A nanobody against the acidic face of halobacterial TusB

The site on TusB, a sulfurtransferase complex subunit from Halobacteria, is crowded with carboxylates, with small nonpolar patches and exposed backbone among them. Acidic side chains hold water well, so a binder must either replace the hydrogen bonds it takes from them or leave them wet and find its grip nearby. The structures and outcomes here are all model predictions, and experiments might show otherwise.

Target sequence: MLYLIDEPMADIGLRTAAGDPEAVVVLLQDGVYLTPEIDADLYAVEKDVAVRGVDLPTEIESVSYDAVVELIVENEVKNFA

Starting nanobody: QVQLVESGGGLVQPGGSLRLSCAASGSKHRPRLMGWYRQAPGEQRESVASMYQGGSTNYADSVKGRFTISRDNAKNTVALQMNSLKPEDTAVYYCHAENLSGSSNIHYWGQGTQVTVSS

Predicted starting complex, target first:
């Protein structure tokens, strides 16, 4: 399952993702400020990171919006953005 | 550095079965896509089967109904169950994986395992 996470809905979004052993999480917009402590594959949108000056932890992979669109097409999506 | 290690190749009679396995190591994230390609002597490498992390599969028409791809995302492994093997399935089979980084698909390849279907 692909989870799109922005800060306003992050609490419920990340709790939902934590219950999914195959979770793929994309942090976008203000969600890129978060450092989730869940067992999931974590991505952050590179443009949102750059605009905000965020220093990503090594476990979070930076991806473009174009790569996020590909993930959306390839997966079932839960939108918490 | 991501490494892919194949196993399970060999010599088998027509109509026989083999199971290929591939383990991915050194990956920060589970590969977005894992699968199998094959190459016979003098031919181009072709896709055989692939599976997205989300479970969607693709098969070459020549193997549909005979081959089954599966993934164990917890172990970062992909397997190919090959049934009803034919001499035309003879090839080197390569494990393949894709990860996302930035705007790029990053491709990884195993060293290959030989499958020979012969009387």
């Amino acid at each position: 399952m692909l989870y799109l996470i922005d800060e306003p809905m992050a609490d419920i979004g990340l709790r939902t993702a934590a219950g999914d052993p195959e979770a793929v999480v994309v942090l976008l917009q203000d969600g890129v400020y978060l450092t989730p402590e869940i067992d999931a594959d974590l991505y952050a949108v590179e443009k949102d990171v750059a605009v905000r000056g965020v220093d990503l932890p090594t476990e979070i992979e930076s991806v473009s919006y174009d790569a996020v669109v590909e993930l959306i097409v390839e997966n079932e999506v839960k939108n918490f953005a | 550095q991501v490494q892919l290690v194949e196993s399970g190749g060999g010599l088998v009679q027509p109509g026989g079965s083999l199971r290929l396995s591939c383990a991915a190591s050194g990956s920060k994230h589970r590969p977005r896509l894992m699968g199998w390609y094959r190459q016979a002597p003098g031919e181009q490498r072709e896709s055989v089967a692939s599976m997205y992390q989300g479970g969607s599969t693709n098969y070459a028409d020549s193997v549909k109904g005979r081959f089954t791809i599966s993934r164990d995302n917890a172990k970062n492994t992909v397997a190919l169950q090959m049934n009803s093997l034919k001499p035309e399935d003879t090839a080197v089979y390569y494990c393949h994986a894709e990860n996302l980084s930035g705007s790029s698909n990053i491709h990884y390849w195993g060293q290959g395992t030989q499958v020979t279907v012969s009387s």

Numbering runs sequentially along each chain and follows no antibody scheme. At the start, the nanobody's CDR1 lies against the target's strand at D41, L42 and Y43, CDR2 reaches the helix carrying E74, and CDR3 runs past E61 to S64. Every substitution is in the nanobody, and each mutant is built on and compared with the template, the best design so far.

Mutant 1. S101V and G102N alter CDR3, where S101 hydrogen-bonds to target E61 and G102 to the backbone of target S62 and S64. Should they be adopted, the target is predicted to be held about as tightly, so the template stays. V101 only grazes E61, but the N102 backbone bonds to it, while binder S103 reaches target S64 and binder L100 meets target Y43. The loop seems to trade one set of contacts for a comparable one.

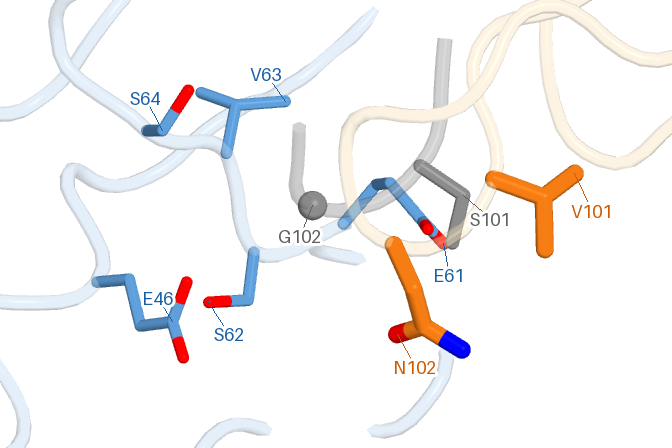
G102N and S101V near target E61, S62 and S64, with old side chains gray, new ones orange and target residues blue. The close-ups each come from a single predicted structure, whose polar contacts are dashed; the discussion ignores those that don't recur across predictions.

Mutant 2. L100R and N105Y replace a CDR3 leucine resting on target A67 and L71 and an asparagine that brushes target E70. One would expect this mutant to bind much more weakly than the template. No reliable pose emerges. A charge on that nonpolar patch is a plausible cost, though the tyrosine may share the blame.

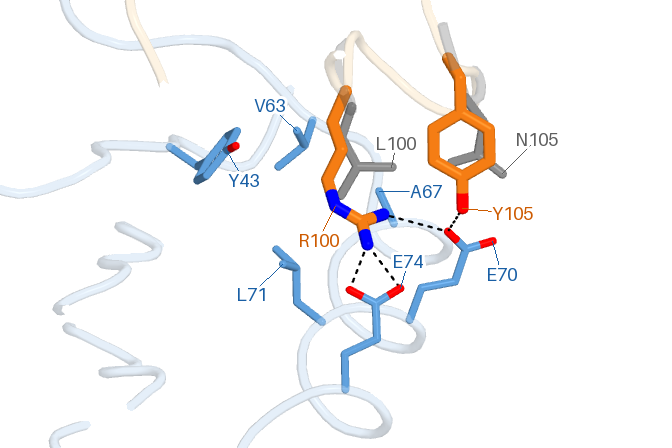
L100R and N105Y with target Y43, A67, E70 and L71.

Mutant 3. H29F comes with N105F, again at the position near target E70. In CDR1, H29 lies against target D41, L42, Y43 and E61 and hydrogen-bonds to the L42 backbone. The pair pushes predicted binding sharply downward, and the complex cannot be placed with confidence. The larger ring may fit poorly at 29, but its effect cannot be separated from that at 105.

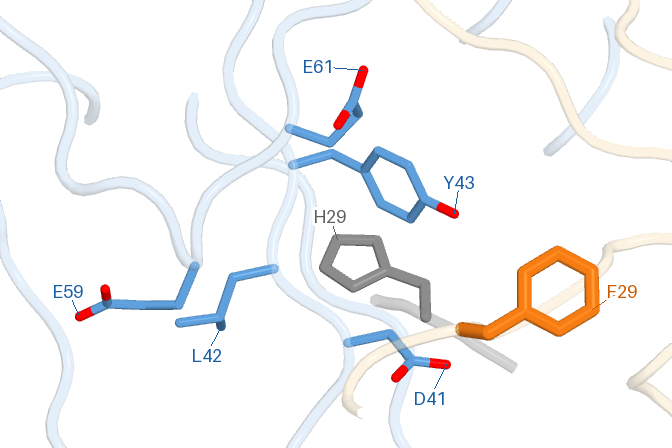
H29F laid onto the template's pose, beside target D41, L42, Y43 and E61.

Mutant 4. Y52A removes a CDR2 ring that leans on target E74, and G102K adds a long side chain to the glycine bonded to target S62 and S64. The modelled interaction loses strength against the template. With the pose uncertain, neither change can be singled out, but an added positive charge is evidently not enough on this acidic surface.

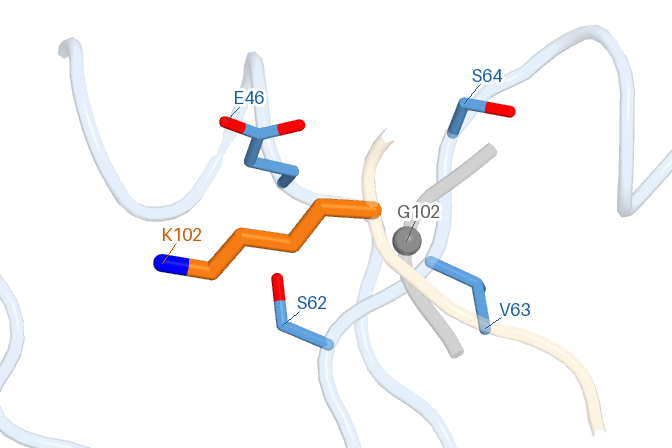
G102K near target E46, S62, V63 and S64.

Mutant 5. R30K is paired with G102A at the CDR3 backbone contact. R30, in CDR1, forms a salt bridge with target D41, touches E22 and hydrogen-bonds to the backbone of P21 and A23. This mutant's predicted binding underperforms the template, and no dependable pose results. Lysine keeps the charge but lacks the broad guanidinium group that can serve several acceptors at once, which may matter here.

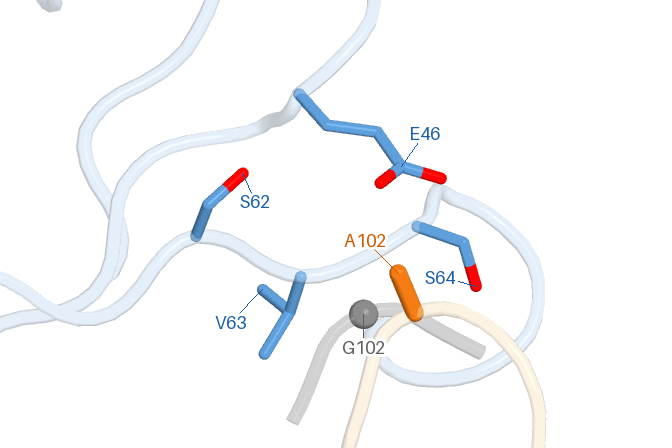
G102A laid onto the template's pose, near target S62, V63 and S64.

Mutant 6. R32M and Y52D replace the CDR1 arginine that forms salt bridges with target E70 and E74 and the tyrosine lying on E74. When it comes to this pair, computed binding gets much worse. The model settles on no clear arrangement. Removing a cation while adding a carboxylate beside E74 could well make this region repulsive.

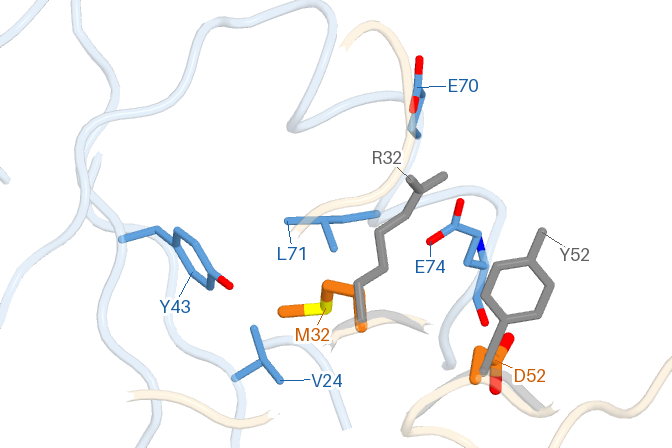
R32M and Y52D laid onto the template's pose, by target E70, L71 and E74.

Mutant 7. R32N shortens the same bridging arginine, and S101G removes the hydroxyl bonded to target E61. Should these be adopted, the target is expected to be held far more weakly. The pose is unresolved. Asparagine probably offers little in exchange for the salt bridges, and another glycine may loosen CDR3.

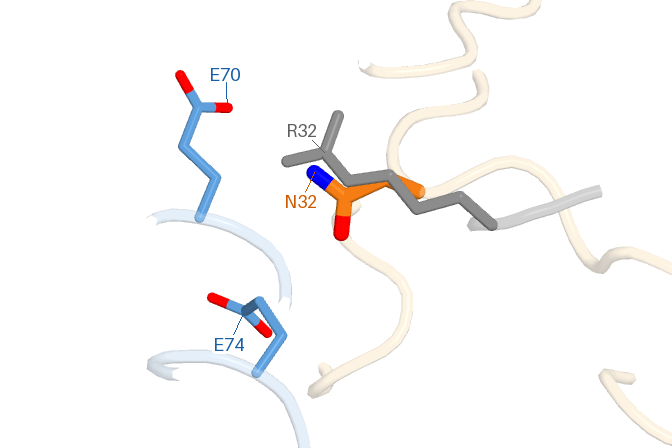
R32N with target E70 and E74.

Mutant 8. R30W and G102R put bulky residues at the CDR1 contact with target D41 and the CDR3 contact with target S62 and S64. One would expect much weaker binding than the template's. No trustworthy pose is found. Tryptophan cannot reproduce the charged network of R30, and an arginine at distant 102 is unlikely to stand in for it.

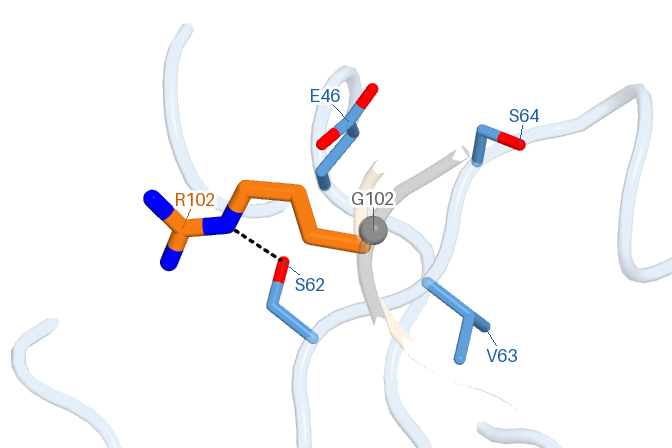
G102R near target E46, S62, V63 and S64.

Mutant 9. Y52R and S103R introduce arginines for the tyrosine on target E74 and a CDR3 serine that skims target S64. Together they push predicted binding downward. There is no firm pose to explain why, though the result again suggests that charge needs the right placement to help.

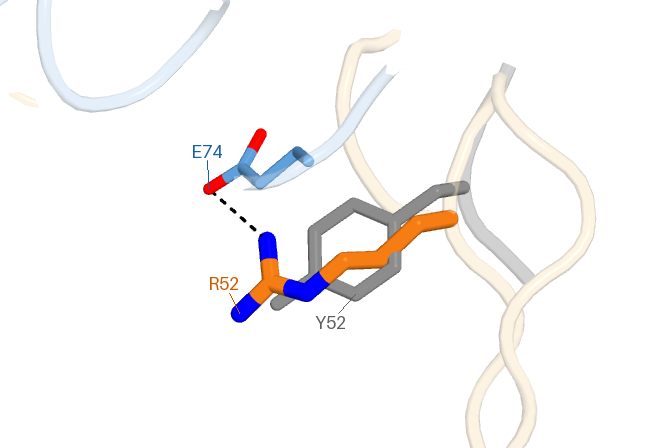
Y52R beside target E74.

Mutant 10. R32F and G54Q replace the arginine paired with target E70 and E74 and a CDR2 glycine that hardly reaches target N75. The predicted interaction gains strength, and this mutant becomes the template. F32 packs against target E70, L71 and E74, while Q54 hydrogen-bonds to N75. Binder R30 shifts its backbone partner from target P21 to E22, binder Q53 lets go of target D41, and binder E98 sits near the like charge of target E70. The salt bridges at 32 are therefore dispensable. A broad ring may cover L71 and the glutamate stems better than methionine or asparagine could, though Q54 may also contribute.

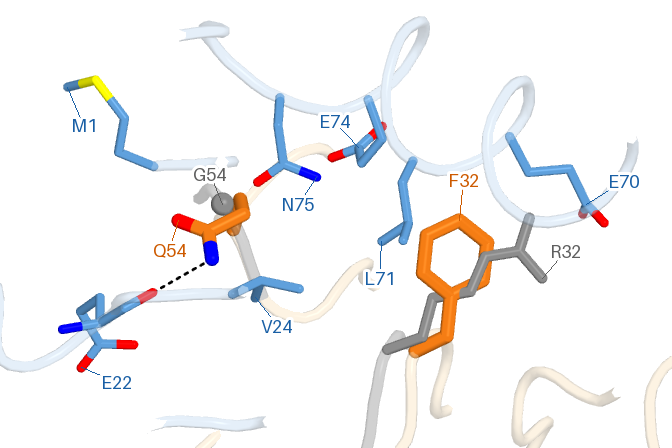
R32F and G54Q with target E70, L71, E74 and N75.

Mutant 11. R30V and G102A act on the new template, where R30 forms salt bridges with target E22 and D41 and bonds to the E22 and A23 backbone, and the G102 backbone bonds to target S64. This mutant's computed binding falls far short of the template's, with no credible pose. Valine has neither the reach nor the donors for that acidic cluster, although the alanine may also hurt.

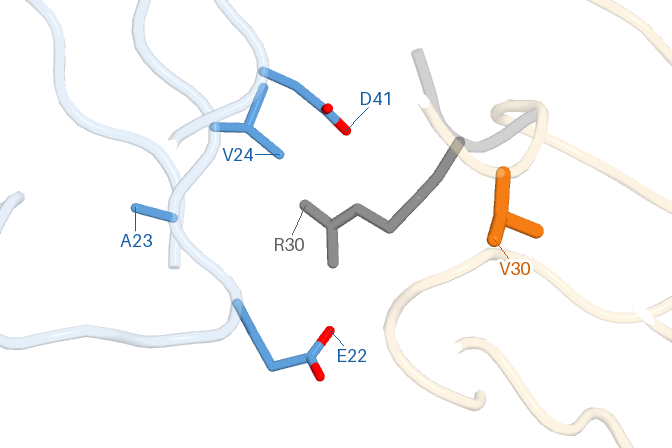
R30V laid onto the template's pose, among target E22, A23, V24 and D41.

Mutant 12. Y52R, at the ring on target E74, is combined with S101T, at a serine now paired backbone to backbone with target S64. Here predicted binding gets much worse, and the placement is uncertain. Both mutants containing R52 have lost ground, which casts suspicion on it, but a branched threonine might also disturb the loop.

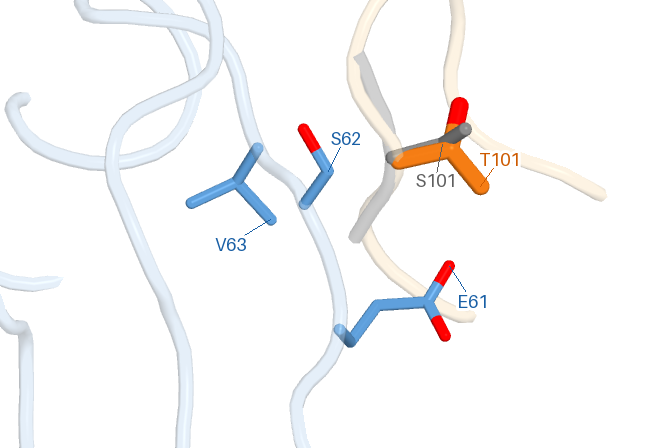
S101T near target E61, S62 and V63.

Mutant 13. R30Q and G102S put neutral polar residues at the arginine between target E22 and D41 and the glycine beside target S64. Should they be adopted, the modelled hold on the target will be far weaker. Again no pose is convincing. Glutamine can donate hydrogen bonds but cannot form salt bridges. Every change at 30 has come with one at 102, however, so the case for arginine rests partly on its contacts.

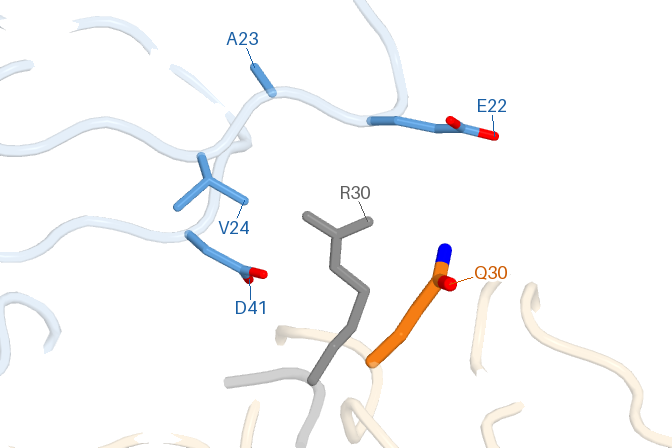
R30Q among target E22, A23, V24 and D41.

Mutant 14. H29V replaces the histidine on target D41, L42 and Y43, and Q54G restores the original glycine in place of the glutamine bonded to target N75. One would expect this mutant to bind far more tightly, and it becomes the template. V29 packs on D41 and Y43 without the bond to L42. Binder Q53 takes over the bond to N75, and binder L100 moves from target Y43 toward E70. A compact nonpolar residue may seat CDR1 better than either ring tried, though the contacts alone hardly explain so large a gain. F32 evidently does not need Q54.

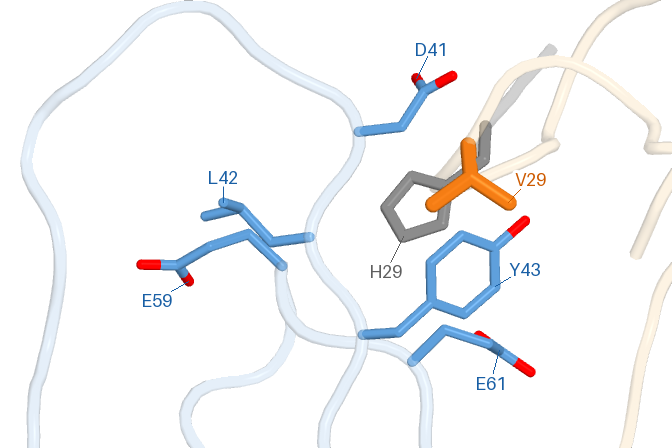
H29V with target D41, L42 and Y43.

Mutant 15. Q53S shortens the CDR2 glutamine bonded to target N75, and G102L enlarges the glycine bonded to target S64. The pair drives predicted binding steeply downward and leaves no reliable pose. Serine may fall short of N75, and leucine may disrupt the backbone contact, although the earlier tolerance of N102 shows that a side chain there is not forbidden.

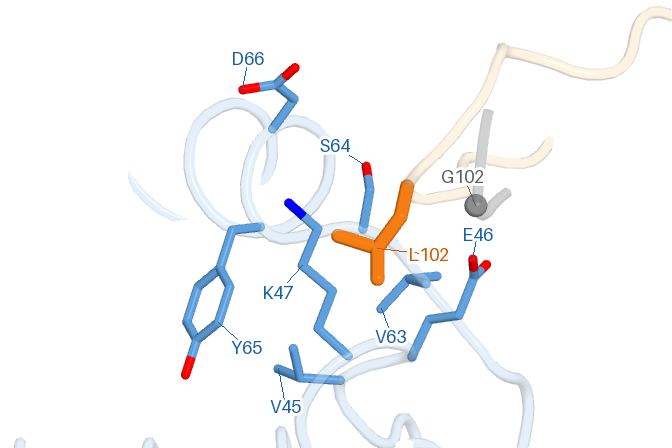
G102L laid onto the template's pose, near target E46, V63, S64 and Y65.

Mutant 16. S101G and N105Y change the serine paired with the backbone of target S64 and the asparagine that now hydrogen-bonds to target E70. The computed interaction loses strength against the template. Y105 keeps a bond to E70 and packs against it, but G101 only skims the target from E61 to S64. The lost backbone pairing is a likely cost, perhaps because glycine makes the loop too flexible.

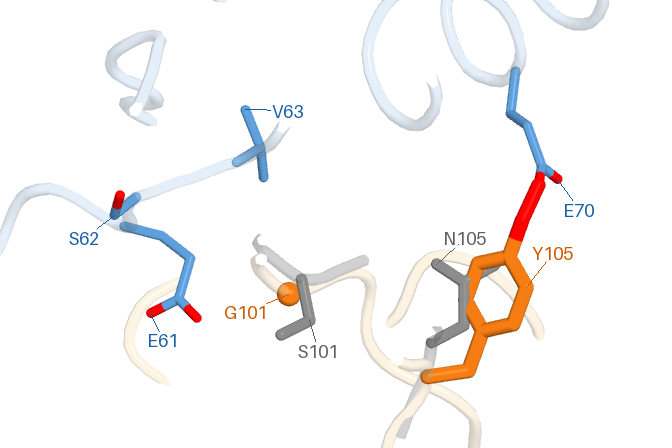
S101G and N105Y with target E61, S62, V63 and E70.

Mutant 17. V29H returns histidine to the position on target D41 and Y43, and L100P replaces the leucine on target A67, E70 and L71. This mutant's predicted binding underperforms the template. H29 regains its bond to target L42, but P100 covers Y43 and L71 while leaving A67 and E70, and binder R30 loses its bonds to target E22. Either substitution could be responsible, and the result is consistent with a preference for valine at 29.

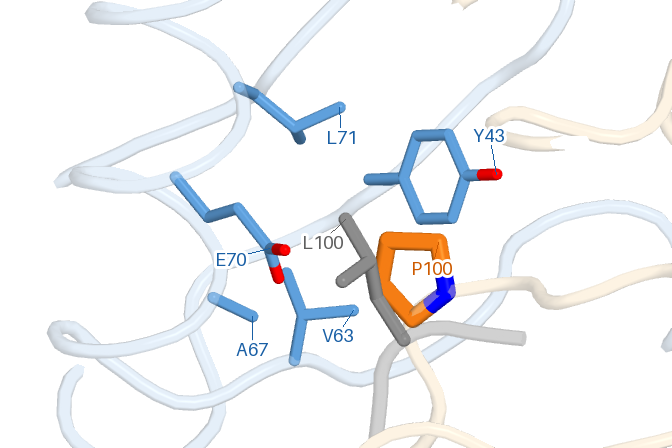
L100P with target Y43, A67, E70 and L71.

Mutant 18. Y52K and G54N alter CDR2, where the tyrosine rests on target E74 and the glycine lightly touches E74 and N75. With this pair, modelled binding gets worse. Yet K52 forms a salt bridge with E74, and N54 bonds to both its side chain and its backbone. These exposed polar contacts may not repay the water they displace.

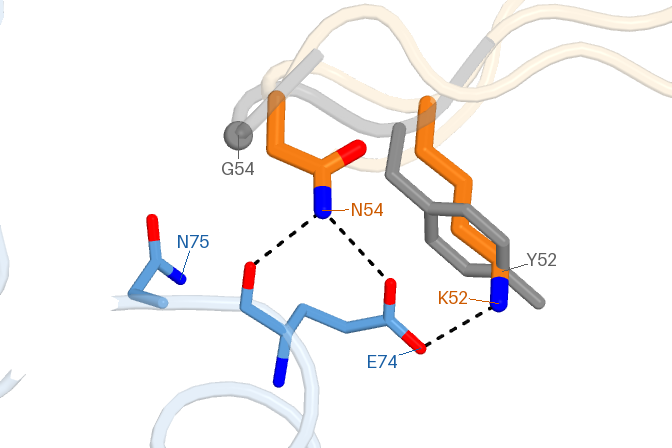
G54N and Y52K with target E74 and N75.

Mutant 19. Y52K is joined by G54A, at the same tyrosine and glycine beside target E74. Should these be adopted, the target is predicted to be held more tightly, and this mutant becomes the template. K52 packs on E74 without a salt bridge, A54 rests against it, and the backbone of binder A54, G55 and S56 hydrogen-bonds to it. Only position 54 differs from mutant 18, so alanine is favored over asparagine, probably because it lets the turn close around the glutamate. Whether lysine itself helps remains untested.

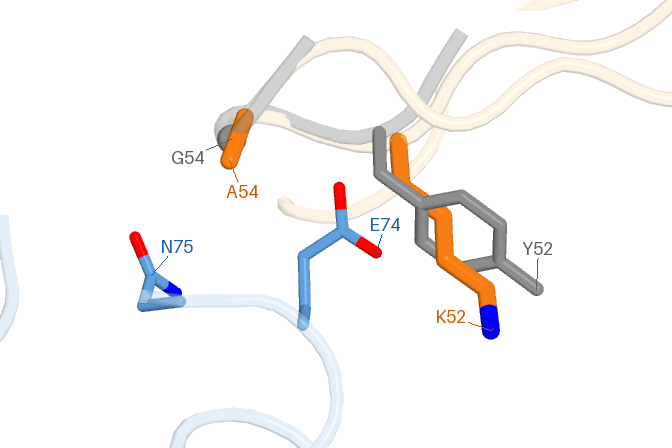
G54A and Y52K with target E74 and N75.

The best design overall is mutant 19, carrying H29V, R32F, Y52K and G54A. Its modelled interface is confident, and it is predicted to bind far better than the starting nanobody.

Final nanobody: QVQLVESGGGLVQPGGSLRLSCAASGSKVRPFLMGWYRQAPGEQRESVASMKQAGSTNYADSVKGRFTISRDNAKNTVALQMNSLKPEDTAVYYCHAENLSGSSNIHYWGQGTQVTVSS

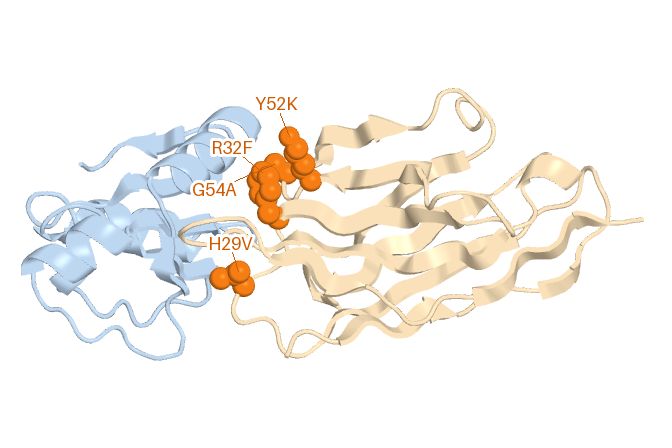
The final complex, with the target pale blue, the nanobody pale orange and side chains that differ from the start as orange spheres.

On this target, the predictions favor a few well-placed charges around a nonpolar center. Binder R30 serves target E22, D41 and the nearby backbone, and binder K28, never varied, pairs with target E61. The center suits a compact valine at binder position 29 against target Y43, with phenylalanine at 32 and leucine at 100 over target L71 and its helical neighbors. In CDR2, the predictions favor alanine at 54, in a turn whose backbone engages target E74, alongside K52 and with Q53 reaching target N75. In CDR3, S101 and G102 hold target S64 through backbone bonds, and N105 meets target E70.

The predictions argue against replacing R30, putting arginine or aspartate at 52, using asparagine at 54, or changing L100 and the small residues after it, where no mutant gains. Most of these cautions come from paired substitutions and are provisional. More broadly, they give no support to adding cations simply because the target is acidic, since the favored design gives up the salt bridges at 32 for close packing.